Target, mammalian profilin: MADGTCQDAAIVGYKDTPSIWAAVPGKAFANITPAEVGVLVGKDRASLCVNGLTIGGQKCSVIRDTLLQEGEFSMDLRTKSTGGAPTFNVTVAMTAKTLVLLMGKEGIHGGVINKKCYEMANHLRRSQY

Starting binder, a 63-residue minibinder: QREAERFLEELKRSAESLKRHGVSEEAARYFLYLLVEDGDDSKERRVLRRLERFIRRLWRRRQ

In silico complex, binder last:
């Protein structure tokens, strides 16, 4: 297993019928559903900020939502935990055709995950994705 | 060892999917390398080198 800063990652096409382009098998993002994608890109941002959301069944709270804002196109989340289990920082970035999702390992600061997710999204944008 | 081989095979499947979707070699490389991450462990370096060769072969085809 890699010993980097990220424990989970995915690239998901969100246009028309959502589909997973790449994901880490056996991790939460690999189980993302079309309904969850619909919530992520949906217009009702206030409900997300109040109620949170799930990705692959993993419950998350919204830390900062600028996913649909031009010039930003990113959203920071934190996983929810019960029973004192650790929580992890998550960033979702939106490109023209995809959502890029990254989850950090325990103790990895959200700013690190945000930067990596932004950079990954920019690699896709350079080829008009 | 067997775990590393399974992991590498799953990364190769992801690379093939990204190419099929038209993702550039650069973008695919960045994404897949996030999952491996460089480290001091020789096993990780070996996985990275094997993944690098596979990616180069996969994208070097005419397109």
């Amino acid at each position: 297993m890699a010993d980097g800063t990220c424990q989970d990652a995915a690239i998901v096409g969100y246009k028309d019928t959502p589909s997973i382009w790449a994901a880490v098998p056996g991790k939460a993002f690999a189980n993302i559903t079309p309904a969850e994608v619909g919530v992520l890109v949906g217009k009702d941002r206030a409900s997300l900020c109040v109620n949170g959301l799930t990705i692959g069944g993993q419950k998350c709270s919204v830390i900062r939502d600028t996913l649909l804002q031009e010039g930003e196109f990113s959203m920071d989340l934190r996983t929810k935990s019960t029973g004192g289990a650790p929580t992890f920082n998550v960033t979702v970035a939106m490109t023209a055709k995809t959502l890029v999702l990254l989850m950090g390992k325990e103790g990895i600061h959200g700013g690190v995950i945000n930067k990596k997710c932004y950079e990954m999204a920019n690699h896709l944008r350079r080829s008009q994705y | 060892q067997r775990e590393a081989e399974r992991f590498l095979e799953e990364l190769k499947r992801s690379a093939e999917s990204l190419k099929r979707h038209g993702v550039s070699e650069e973008a695919a490389r960045y994404f897949l390398y996030l999952l491996v991450e460089d480290g001091d462990d020789s096993k990780e370096r070996r996985v990275l080198r094997r993944l690098e060769r596979f990616i180069r072969r996969l994208w070097r085809r005419r397109q």

The site spanned profilin's N-terminal segment, a largely nonpolar strand surface (A9–I11 and W21–A23, followed by V24 and P25), and the C-terminal helix bearing M120, H123 and L124. The starting binder's first helix lay against target W21, A22 and P25, while its second placed F31 between the strands and that helix. All structures and binding effects described here were computed and await experimental testing.

## Trial 1: Y30K + E37D

Y30K + E37D was predicted to bind less tightly than the starting baseline. Binder Y30 had hydrogen-bonded to target E119 and packed against E119, M120 and H123; lysine retained only H123. Binder D37 traded a salt bridge with target K116 for one with K105 and sat near the like-charged D3. Losing the aromatic ring may have mattered, but neither swap was tested alone.

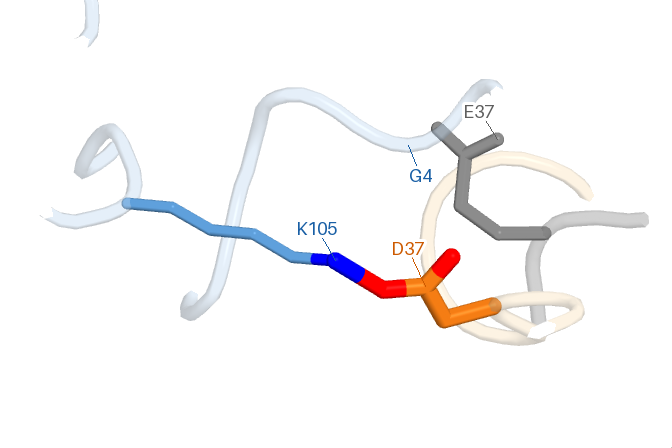
E37D near target G4 and K105, with the old side chain gray, the new one orange and target residues blue. Only one of the repeated predictions is pictured each time, with dashes for its possible hydrogen bonds; the text goes by what most predictions agree on, which may be fewer bonds.

## Trial 2: A27D + F31R

A27D + F31R was expected to weaken binding greatly, and no reliable pose emerged. Binder A27 had rested on target H123 and L124, and F31 on A9, A10, I11, A22 and M120. Burying charges on this mostly nonpolar surface was probably costly.

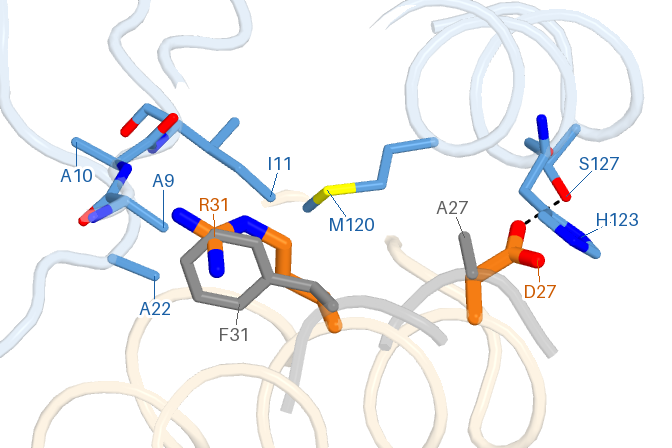
F31R and A27D with target A9–I11, A22, M120 and H123.

## Trial 3: H21V + A27L

The computed effect of H21V + A27L was strongly unfavorable. Binder V21 still touched target W21 but lost histidine's hydrogen bonds to W21 and Y129. Binder L27 kept target H123 but not L124, and the pose shifted. Leucine may have been too bulky for alanine's place.

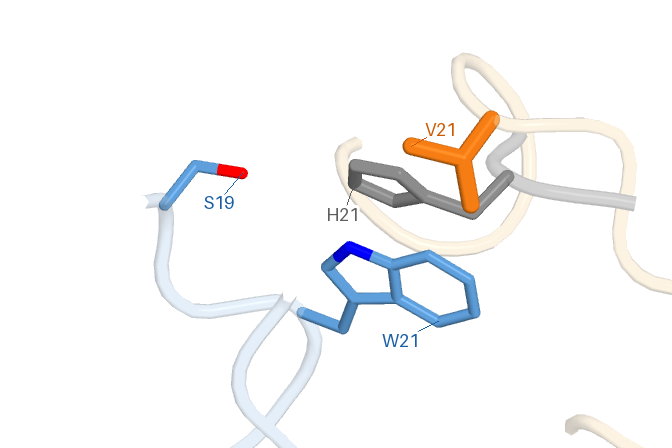
H21V beside target S19 and W21.

## Trial 4: F7H + S17A

F7H + S17A lowered the modelled affinity. Neither residue at binder position 7 made steady contact. Alanine could not reproduce the hydrogen bond from binder S17 to the backbone of target W21, and binder L18 also left that tryptophan, suggesting a loosened first helix.

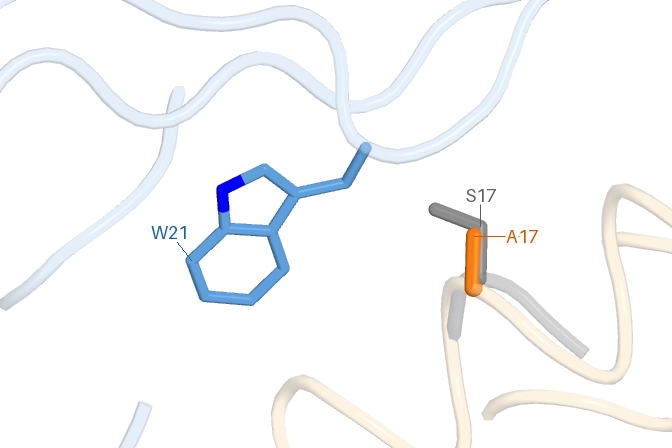
S17A beside target W21.

## Trial 5: E37Q + E44R

With E37Q + E44R, the binder was predicted to hold about as tightly as the baseline. Binder Q37 gave up the salt bridge to target K116 and only grazed C6, Q7 and K105. Binder R44 brushed target M1 and A2, where glutamate had made no lasting contact. The bridge appeared dispensable.

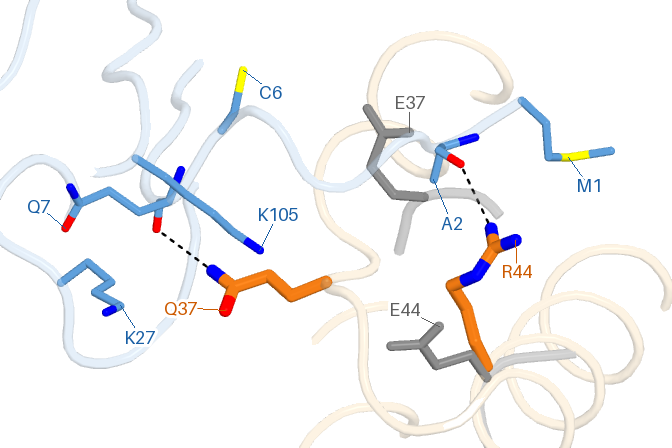
E37Q and E44R with target M1, A2, C6, Q7 and K105.

## Trial 6: G22M + F31K

G22M + F31K was expected to weaken binding sharply, and the complex could not be placed with confidence. As in trial 2, a charge replaced binder F31 on a nonpolar patch. Methionine may also have strained the loop at binder G22, whose backbone had hydrogen-bonded to target Y129.

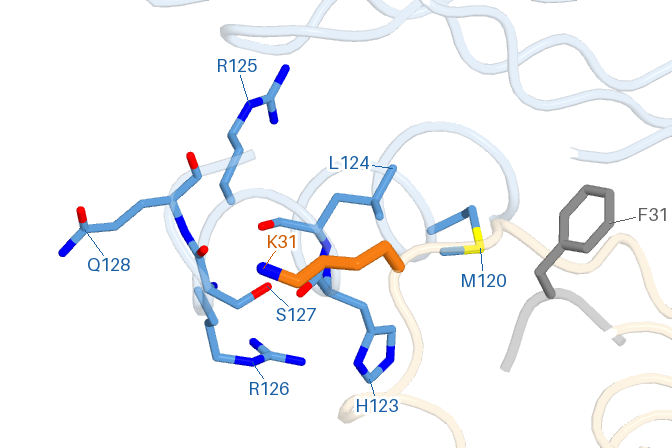
F31K with target M120 and H123–Q128.

## Trial 7: L18E + H21I

The predicted effect of L18E + H21I was highly unfavorable, again without a dependable pose. Binder L18 had covered target W21 and A22, a poor setting for a carboxylate. Isoleucine, like valine before it, lacked the polar group with which binder H21 had engaged target W21.

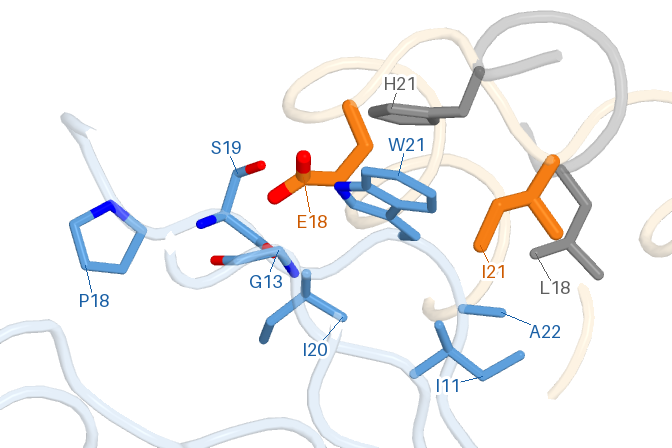
H21I and L18E with target I11 and S19–A22.

## Trial 8: E37V + E44L

E37V + E44L left the modelled affinity essentially unchanged. Binder V37 made only a glancing contact with target C6, and L44 made no steady one. Binder L34 and L35 gained target M120 and A9, respectively. Again, neither glutamate seemed essential.

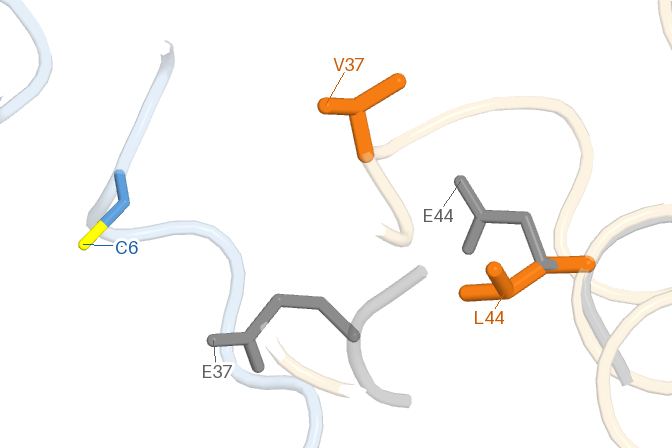
E37V and E44L with target C6.

## Trial 9: E37D + D38A

E37D + D38A was predicted to bind more tightly and became the baseline. Binder D37 lost the bridge to target K116 but packed against A2 and hydrogen-bonded to the G4 backbone, despite the nearby D3. Binder D38 had hovered near that same acidic residue, whereas A38 settled against target C6 and Q7. Removing a charge plausibly allowed a closer fit. E37D had also featured in trial 1, which pointed toward D38A without isolating it.

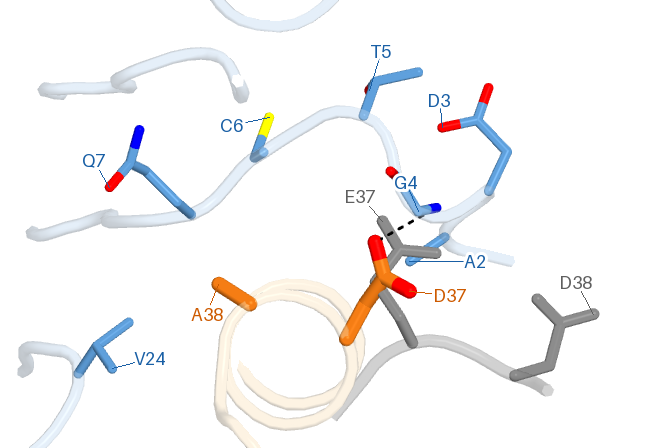
E37D and D38A with target A2–Q7 and V24.

## Trial 10: V23L + A38G

V23L + A38G was expected to make little difference to binding. Binder L23 added target Y129 to valine's contacts with W21 and L124, while G38 lost alanine's firm contact with C6 and Q7. The gain and loss may have offset each other.

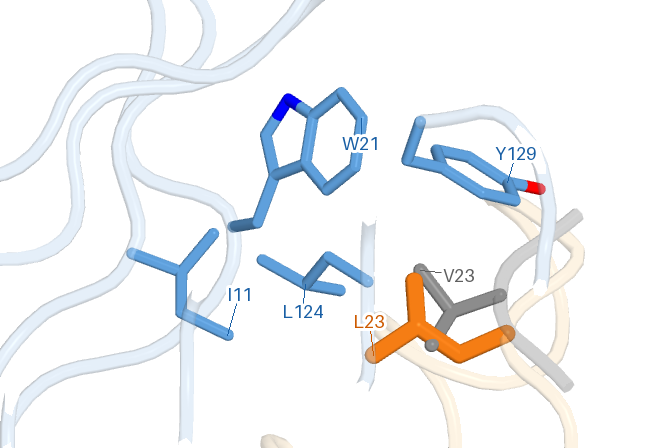
V23L with target I11, W21, L124 and Y129.

## Trial 11: E10M + L35I

The computed effect of E10M + L35I was roughly neutral. Binder M10 lay against target P25, as glutamate had. Binder I35 kept target A23 and V24 but lost A9, so a branched nonpolar replacement appeared tolerable.

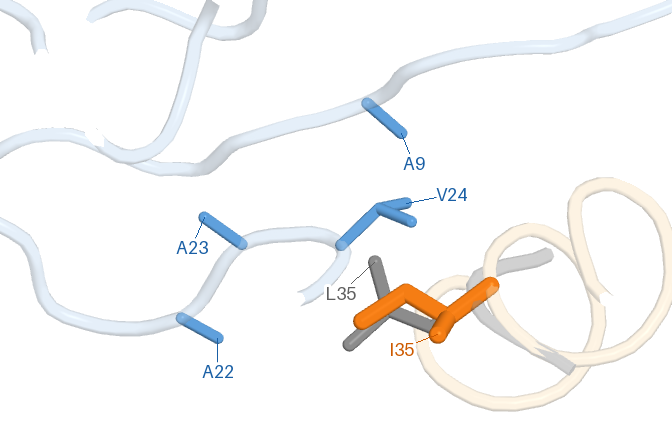
L35I with target A9 and A22–V24.

## Trial 12: F7D + D37Q

F7D + D37Q hardly altered the modelled affinity. Binder D7 preserved the contact with target P25 that F7 had acquired in trial 9. Binder Q37 stayed on target A2, shedding both the G4 hydrogen bond and the like-charge approach to D3, changes that may have cancelled.

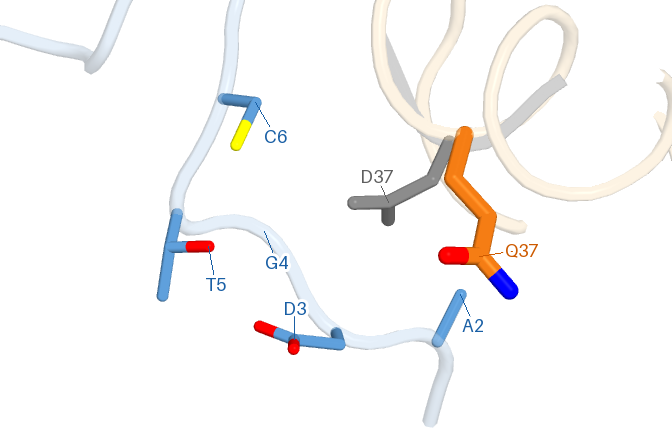
D37Q with target A2–C6.

## Trial 13: F7V + A38S

With F7V + A38S, the binder was predicted to hold less tightly. Binder V7 lost target P25, and S38 left C6 and Q7 to hydrogen-bond with the A2 backbone. Binder L34 also lost target M120. Since aspartate at 7 and glycine at 38 had been tolerated, the contacts offered no clear explanation.

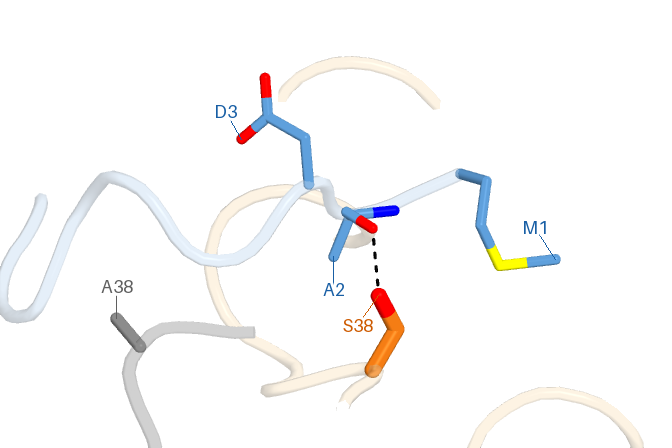
A38S with target M1–D3.

## Trial 14: S14K + S24I

S14K + S24I was expected to weaken binding severely and yielded no trustworthy pose. Binder S14 had sat against target A22, and binder S24 had just reached S127. A charge beside the nonpolar strand or a branched residue in the loop could have been responsible.

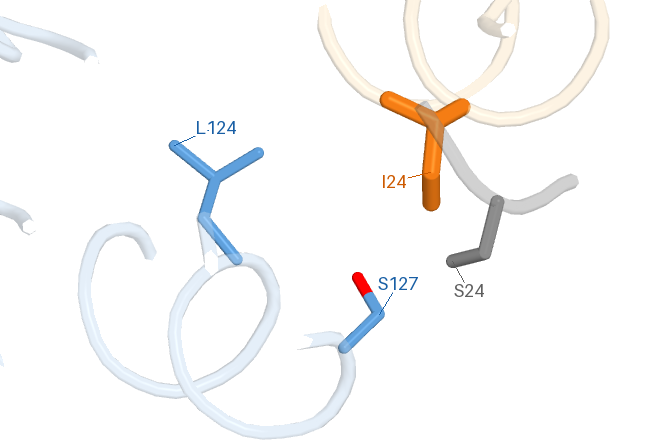
S24I with target L124 and S127.

## Trial 15: H21R + F31M

The computed effect of H21R + F31M was favorable, and both swaps joined the baseline. Binder R21 stayed against target W21 but hydrogen-bonded to S19 in place of W21 and Y129. Binder M31 kept target I11 and exchanged phenylalanine's other partners for W21 and L124. The pose shifted: binder S24 and A27 engaged target Y129, and E26 hydrogen-bonded to S127, while binder S17 lost its bond to W21. The pair preserved a polar group at 21 and a nonpolar chain at 31, which may explain how it differed from earlier swaps there.

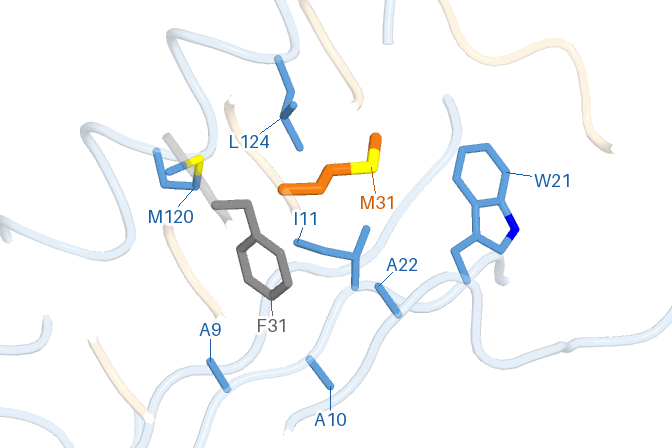
F31M with target A9–I11, W21, A22, M120 and L124.

## Trial 16: E26Q + L35Q

E26Q + L35Q markedly lowered the modelled affinity. Binder Q26 lost the hydrogen bond to target S127. Binder Q35 gained one to the backbone of target A23 but gave up leucine's contacts with A9 and A22. An amide probably suited this nonpolar patch poorly.

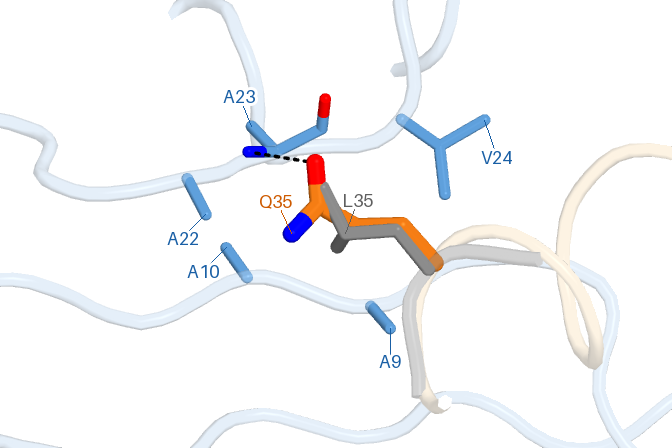
L35Q with target A9, A10 and A22–V24.

## Trial 17: S14Q + L35M

S14Q + L35M was predicted to bind more tightly and was carried forward. Binder S14 had lacked steady contact in the shifted pose, whereas Q14 reached target A22 and hydrogen-bonded to the A23 backbone. Binder M35 kept all of leucine's partners and added target A10 and I11. Both longer chains seemed to fill available space. Binder E26 lost its bond to target S127 here too, suggesting that this loss alone did not explain trial 16.

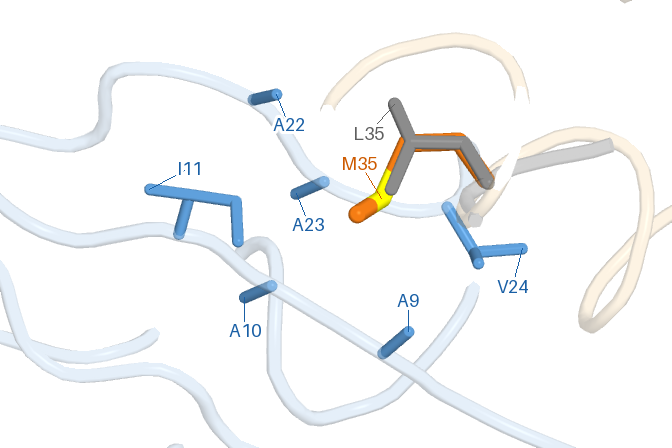
L35M with target A9–I11 and A22–V24.

## The resulting design

The best design carried S14Q + H21R + F31M + L35M + E37D + D38A. It had a confidently modelled interface and was predicted to bind far better than the starting binder.

Final sequence: QREAERFLEELKRQAESLKRRGVSEEAARYMLYLMVDAGDDSKERRVLRRLERFIRRLWRRRQ

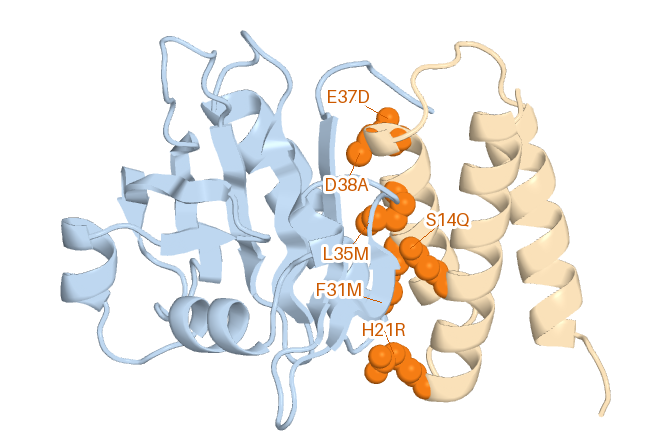
The final complex, with the target pale blue, the binder pale orange and side chains that differ from the start shown as orange spheres.

## What the predictions favored

The predictions favored a nonpolar center, with flexible methionines at binder positions 31 and 35 covering target A9–I11, W21–V24 and L124. Around them, binder Y30 and L34 covered target M120, L18 and V23 met W21, and a small A27 rested on Y129. Polar side chains fitted where they could both pack and hydrogen-bond: binder R21 at target W21 and S19, and binder Q14 at target A22 and A23. Binder position 38 suited a small nonpolar residue, while 10, 37 and 44 accepted varied chemistry.

Because swaps came in pairs, the cautions remained inferences. The predictions argued against charges at binder positions 14, 18, 27, 30 and 31, an amide at 35, branched nonpolar residues at 21, and added bulk at 22, 24 or 27.